# Minibinder substitutions against an Amycolatopsis DUF4240 protein

The target is a DUF4240 domain-containing protein from Amycolatopsis.

Target sequence: MTTSLDHWRDHPERWPELAGTQVRQAVLRLLLRDRRDTDAVFLRYLLDQEIRYHEDGWGYDDSLGLAALLLNECGEAGDVWQLSEAKYTSVDTSSGLDAFLLFPAGVAATLEHVERSDHPDRDEVSADLREHLVHDPGLDRDRAARLAGLREYYSG

Starting binder: NLLFKAFLRDVEGKQPNAEQLESFLARVIDYLENGDFTAENKEVLKIIIPILKELIKIKEKEES

Computed backbone of the complex, before any changes:
């Protein structure tokens, strides 16, 4: 099982299009159990797939949250843009996706990245992140404990 | 505002009928009452609700 993921991880030409939310969630749960430091590129592909499917439907599937969690765990501040896009794909996803996941490198590093950026969405994303901090000041605390709690939720 | 832009994509991009808009309105009311939203986004939900109600009226007229 774990060796079959290795055939995808390093071979972008093999990356599947997965239409079913249950299959996408199953693949993501396998990655949760066998996380690799090099998974970020594959996870960005999978998260983009979640965004595209959520643009065309209603509701919020756990596969979106799990993809976002796994990408957040990679710790790259530059992923804030895609994570914000994921949360605000729809009104339903804005309710479902935990705001903690918007901070892939923690609060300080993520805000610094956004504020130094020339990204066209900079001002809106910065304002949104700061509003989440006002709403939940605990976002600035123990990243490891928060990630562990989210992993437990999605493992269940 | 990112949430209002998400709302516009939902109603303009998904081409919902009146029944789908009614179901959506019910969820938005639930999100406002029970959801974990920032103060700014709660104000956005309060704006969205009357817009949805008017959209439902428009769609019902079109479907009759």
């Amino acid at each position: 099982m774990t060796t079959s993921l290795d055939h995808w991880r390093d071979h972008p030409e093999r990356w599947p299009e997965l239409a079913g939310t249950q299959v996408r969630q199953a693949v993501l749960r396998l990655l949760l159990r066998d996380r690799r430091d090099t998974d970020a590129v594959f996870l960005r592909y999978l998260l983009d797939q979640e965004i595209r499917y959520h643009e065309d439907g209603w509701g919020y599937d756990d596969s979106l949250g799990l993809a976002a969690l796994l990408l957040n765990e990679c710790g790259e501040a530059g992923d804030v843009w895609q994570l914000s896009e994921a949360k605000y794909t729809s009104v339903d996803t804005s309710s479902g996706l935990d705001a903690f996941l918007l901070f892939p490198a923690g609060v300080a590093a993520t805000l610094e990245h956004v504020e130094r950026s020339d990204h066209p969405d900079r001002d809106e994303v910065s304002a949104d992140l700061r509003e989440h901090l006002v709403h939940d000041p605990g976002l600035d605390r123990d990243r490891a404990a928060r990630l562990a709690g989210l992993r437990e939720y999605y493992s269940g | 505002n990112l949430l209002f832009k998400a709302f516009l994509r939902d109603v303009e991009g998904k081409q919902p009928n009146a029944e789908q808009l009614e179901s959506f309105l019910a969820r938005v009311i639930d999100y406002l009452e029970n959801g974990d939203f920032t103060a700014e986004n709660k104000e956005v939900l309060k704006i969205i609700i009357p817009i949805l109600k008017e959209l439902i009226k428009i769609k019902e007229k079109e479907e009759s």

All structures and binding effects described here come from computational prediction, not laboratory testing.

## Trial 1

Q: What does A6P do in the binder's first helix?

A: The modelled interaction gets weaker, so the starting design remains the incumbent, the best so far. Like alanine, proline rests against target Y88 and S90. Binder R9 gains a hydrogen bond to the target's T89 backbone, but binder L3 loses touch with target Y88. Proline lacks a backbone NH and may distort the helix.

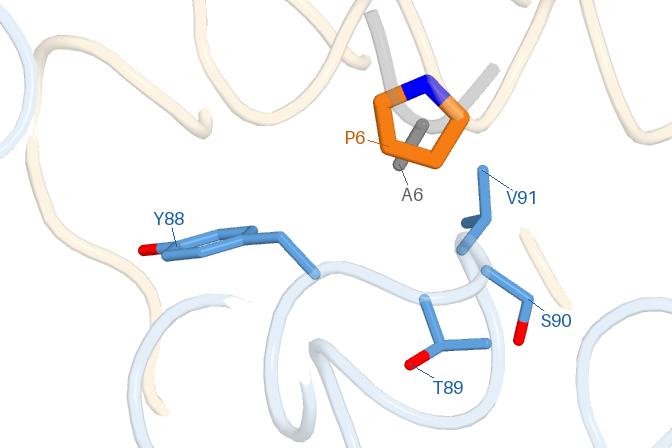
A6P beside target Y88, T89, S90 and V91, with the old side chain gray, the new one orange and target residues blue. These views use one predicted model apiece and draw its polar contacts as dashes; the text counts only contacts that most of the models share.

## Trial 2

Q: How does L2W/R9Q fare in the same helix?

A: It is expected to reduce affinity sharply. L2 nestled among target Y88, E124, V125 and D128, while R9 hydrogen-bonded to the Y88 backbone. The variant has no reliable placement. Tryptophan may be too bulky or glutamine too short; the pair cannot tell us which.

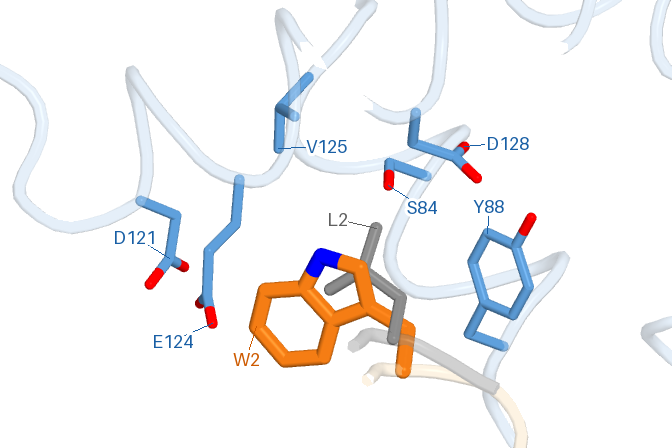
L2W with target S84, Y88, D121, E124, V125 and D128.

## Trial 3

Q: What follows from R27E in helix 2?

A: The modelled interaction gets much weaker. Arginine formed a salt bridge with target D92, whereas glutamate puts a negative charge beside that aspartate, probably turning attraction into repulsion.

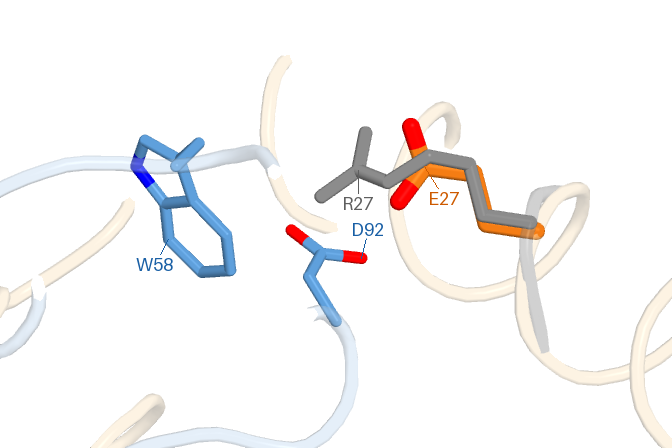
R27E with target W58 and D92.

## Trial 4

Q: What about N1Y, at the binder's N-terminus?

A: Predicted affinity falls. N1 made a backbone hydrogen bond to target E124, which tyrosine merely grazes. A side chain can influence a backbone bond, perhaps here by changing how the chain end sits.

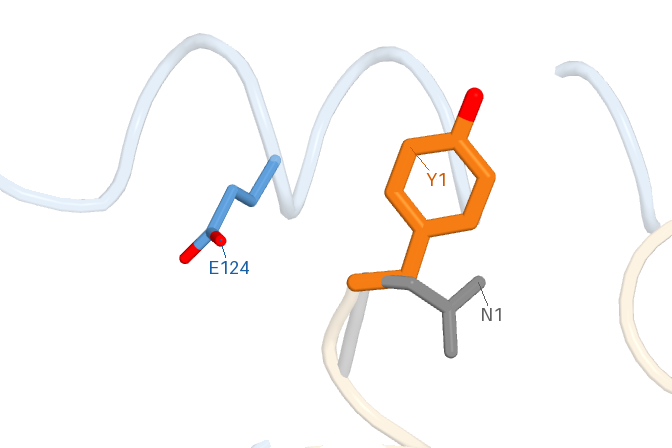
N1Y with target E124.

## Trial 5

Q: How does G13E/K59Q, in helices 1 and 3, compare?

A: The modelled interaction gets stronger, and this variant becomes the incumbent. Neither position touches the target consistently, before or after, so contacts do not explain the gain. Replacing flexible glycine might steady helix 1, but neither substitution is tested alone.

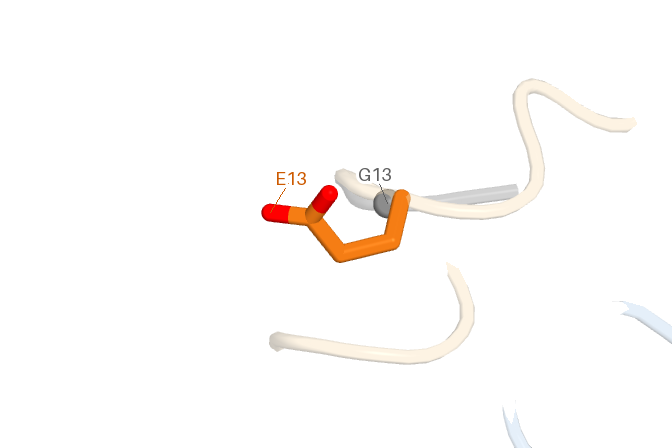
G13E, with no target residue near enough to draw.

## Trial 6

Q: What happens with N1E?

A: Affinity is expected to drop steeply, and the incumbent stays G13E/K59Q. As with tyrosine, the backbone hydrogen bond to target E124 gives way to a marginal contact. Bringing an acid near another acid may add to the cost.

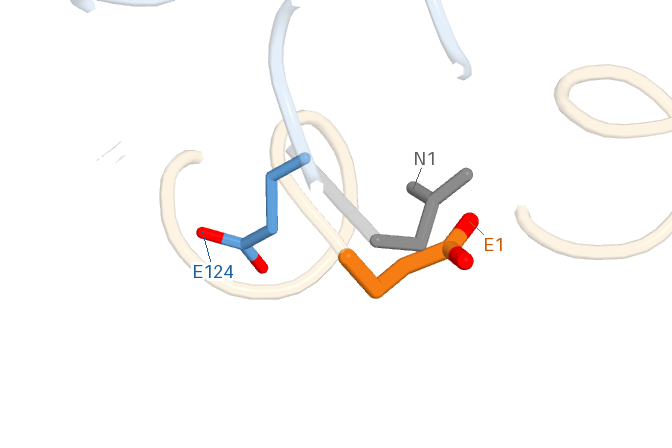
N1E with target E124.

## Trial 7

Q: What is the effect of L3T/R9K in helix 1?

A: The modelled interaction weakens greatly, with no dependable binding arrangement. L3 lay against target Y88 and V91, and threonine offers less nonpolar surface. Lysine keeps R9's charge but may not reproduce its hydrogen bond to the target's Y88 backbone. Either could be responsible.

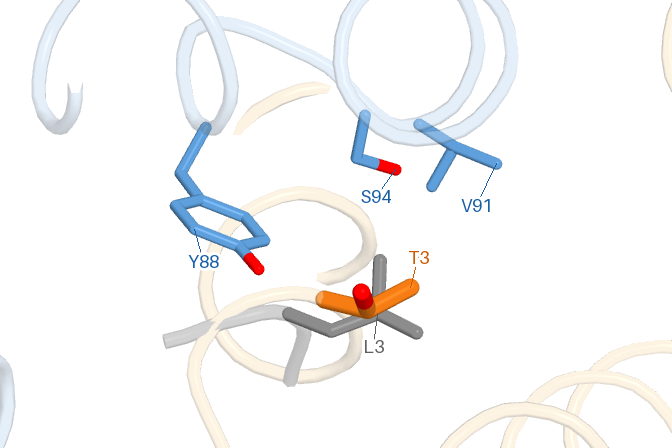
L3T with target Y88, V91 and S94.

## Trial 8

Q: Where does R9H/K14T, also in helix 1, lead?

A: To far lower predicted affinity, and an uncertain position on the target. Besides replacing R9, it removes K14, which hydrogen-bonded to the backbones of target H54 and G57 and lay along E55, G57 and W58. Both new side chains are shorter and may not reach those backbone partners.

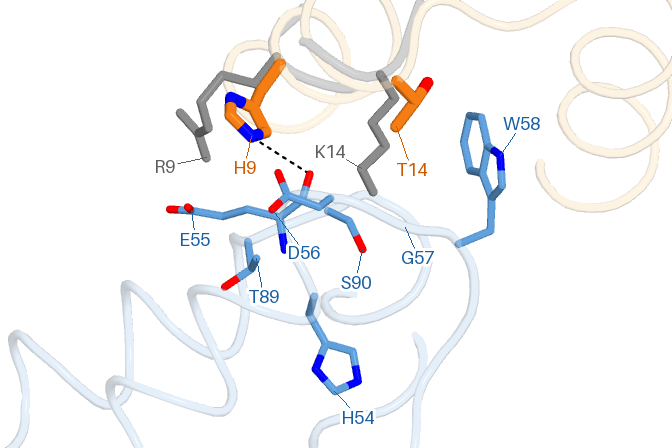
K14T and R9H with target H54, E55, D56, G57, W58, T89 and S90.

## Trial 9

Q: What does L2E/R27F do across helices 1 and 2?

A: The modelled interaction is much weaker. The binder sits differently, and neither new residue keeps a consistent target contact. Glutamate seems ill suited to L2's place beside target E124 and D128, and phenylalanine cannot form R27's salt bridge with target D92.

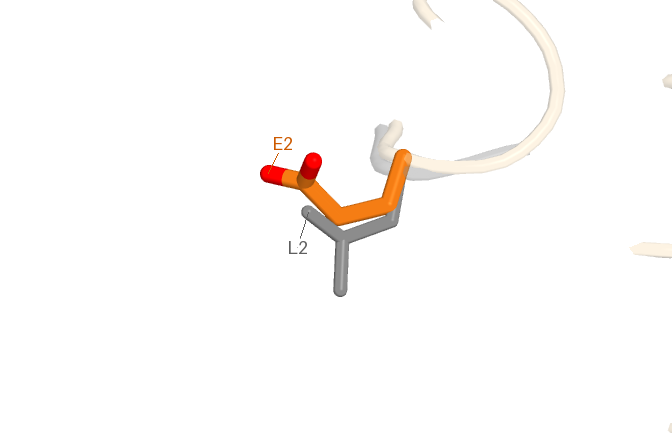
L2E, with the old binder laid onto the new pose and no target residue near enough to draw.

## Trial 10

Q: How does A6Y compare with the incumbent?

A: A large loss of affinity is expected. The incumbent's alanine sits against target S90; with tyrosine, no convincing complex emerges. There is probably too little room for an aromatic ring.

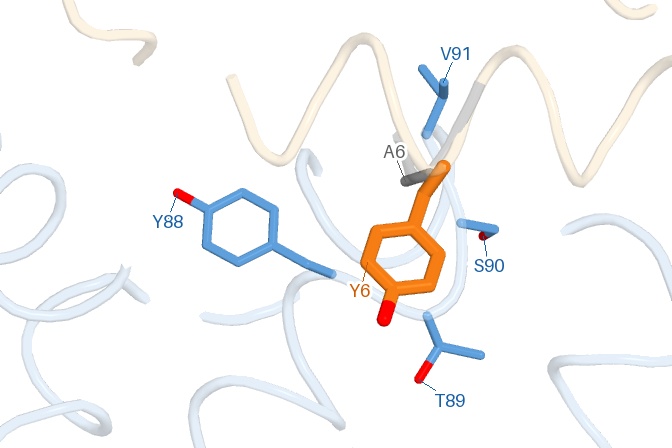
A6Y with target Y88, T89, S90 and V91.

## Trial 11

Q: And K14Y?

A: The modelled interaction becomes far weaker, and the binder cannot be placed reliably. Tyrosine might suit target W58, but it lacks lysine's flexible reach and charged tip, which probably serve the backbone hydrogen bonds to target H54 and G57.

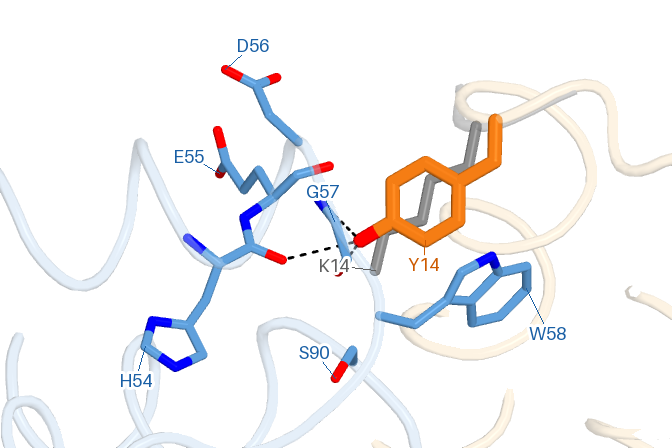
K14Y with target H54, E55, D56, G57, W58 and S90.

## Trial 12

Q: What comes of F24L in helix 2?

A: It is expected to enhance affinity, making G13E/F24L/K59Q the incumbent. Phenylalanine touched target W58 and V91, while leucine keeps only W58. However, binder F7 now meets target V91, and binder A6 regains contact with target Y88. The smaller side chain may let helix 1 settle more snugly.

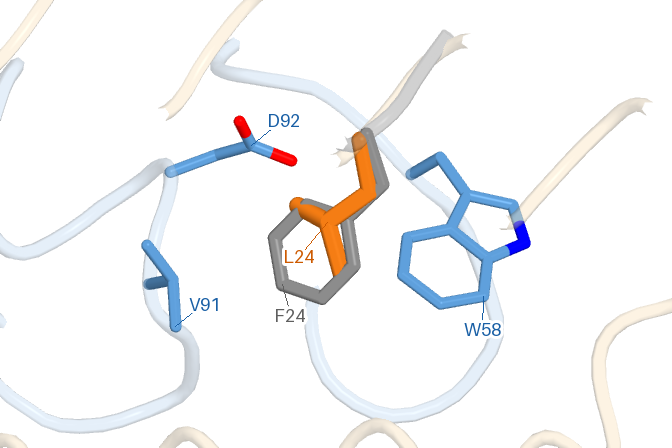
F24L with target W58, V91 and D92.

## Trial 13

Q: What does A6S change?

A: Predicted affinity declines steeply. Serine still touches target Y88 and S90, and binder D36 now leans on target H135, but binder N41 loses its hydrogen bond to target Y88. Even a small hydroxyl may be awkward in this close fit, and serine favors helices less than alanine.

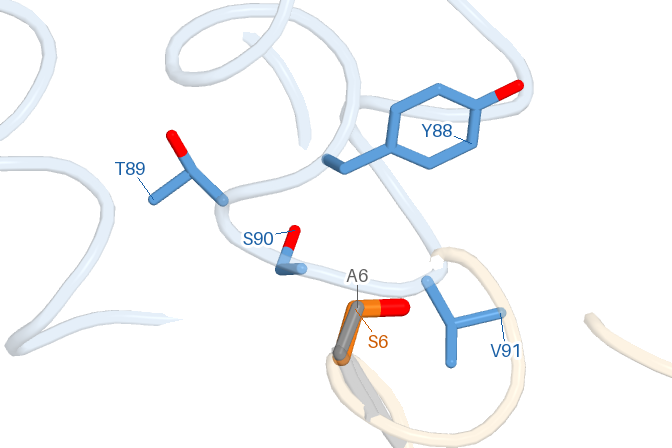
A6S with target Y88, T89, S90 and V91.

## Trial 14

Q: How does F7I/P16L, in helix 1 and the following loop, turn out?

A: The modelled interaction gets much weaker. Position 7 still touches target V91, and position 16 target W58. Binder D36 gains packing against target H135, while binder K14 loses it against target G57. These modest shifts do not account for so large a drop.

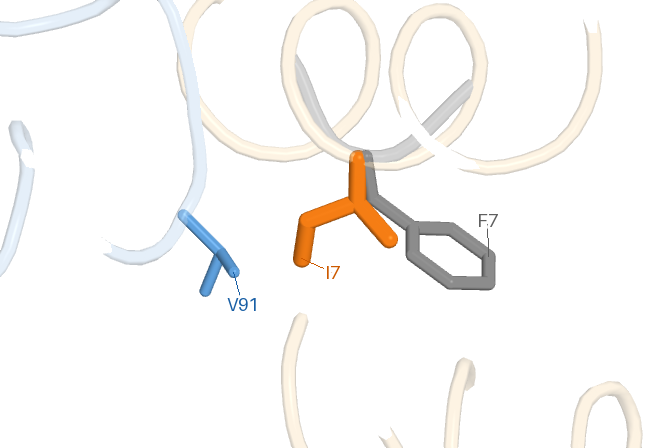
F7I with target V91.

## Trial 15

Q: What results from R27I?

A: It is expected to reduce affinity substantially. Isoleucine hardly reaches target D92, and binder L3 loses contact with target V91. Since an uncharged replacement is costly too, the salt bridge itself appears valuable.

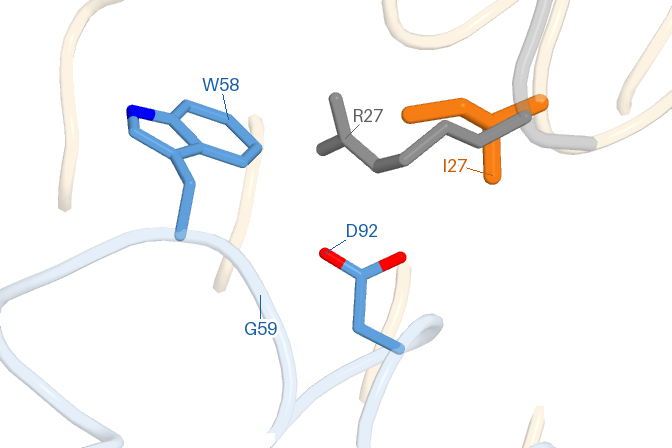
R27I with target W58, G59 and D92.

## Trial 16

Q: How does helix 1 respond to K5Y/A6Q?

A: The modelled interaction weakens markedly, leaving no trustworthy arrangement. Tyrosine cannot replace K5's salt bridge with target E124, and glutamine may crowd target Y88 and S90, where alanine fit. Their separate effects are unknown.

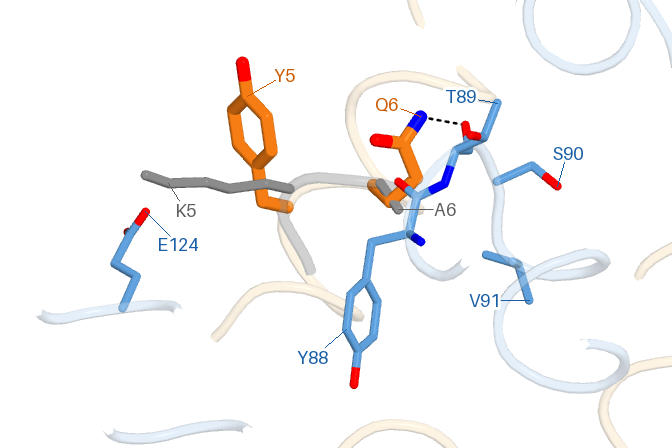
A6Q and K5Y with target Y88, T89, S90, V91 and E124.

## Trial 17

Q: What happens with K14V/T38Q, in helix 1 and the loop after helix 2?

A: Expected affinity is far lower, and the binder's placement is uncertain. Valine's side chain cannot make K14's hydrogen bonds to the target backbone. T38 rested against target E131, H132 and H135, but glutamine's effect there is unclear, since replacing K14 alone was already costly.

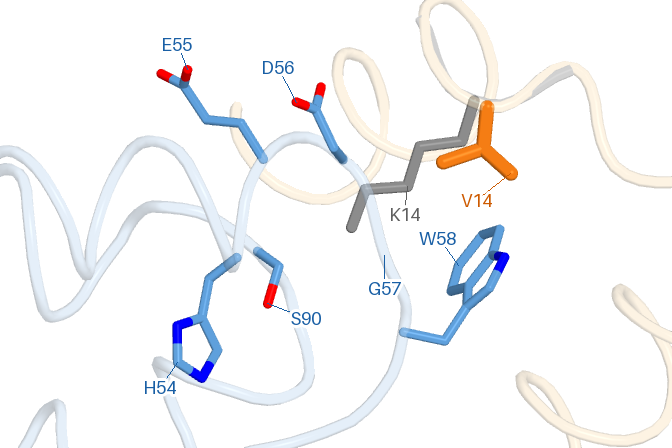
K14V, laid onto the earlier design's pose, with target H54, E55, D56, G57, W58 and S90.

## Trial 18

Q: What about Q20E/F37I, in helix 2 and the following loop?

A: The modelled interaction gets far weaker. Position 20 goes from brushing target W58 to resting on it, and binder L24 picks up target V91. Position 37 trades packing against target S94 and S95 for a backbone hydrogen bond to target H135. The new contacts may not repay the lost ring, though neither substitution is isolated.

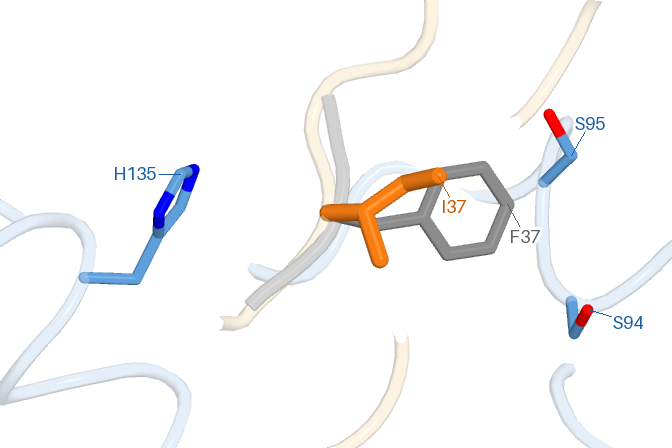
F37I with target S94, S95 and H135.

## What the target wants

The best design is G13E/F24L/K59Q. It has a confidently modelled interface and is predicted to bind far more strongly than the start.

Final binder: NLLFKAFLRDVEEKQPNAEQLESLLARVIDYLENGDFTAENKEVLKIIIPILKELIKIQEKEES

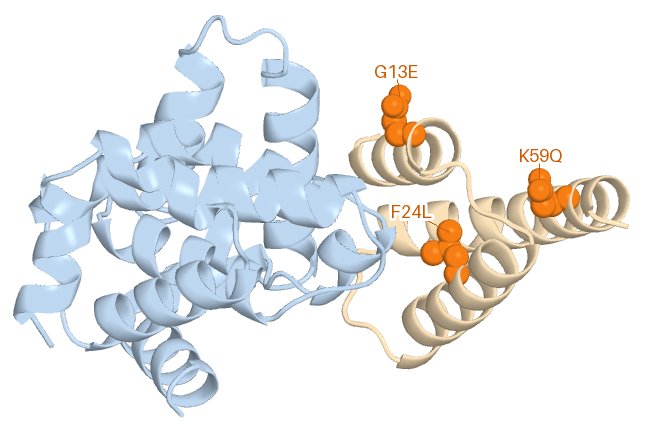
The final complex, with the target pale blue, the binder pale orange and side chains that differ from the start as orange spheres.

The predictions favor nonpolar binder side chains around target Y88, V91 and W58: L2, L3, F7 and P16, with small alanine at 6 and leucine over phenylalanine at 24. Around these, they favor positive charge, with R27 facing target D92 and K14 reaching the target's H54 and G57 backbones, and asparagine at position 1 beside target E124. E13 and Q59 help as a pair, without steady target contact.

Binder K5, R9, F37 and T38 also look worth keeping, although they, like L2, L3, F7 and P16, were changed only in pairs. Binder D10, Y31, D36 and N41 supply hydrogen bonds but remain untested.

The predictions disfavor acids facing target D92 or E124, proline, bulk or added polarity at binder position 6, and losing the long, positive side chains at 14 and 27.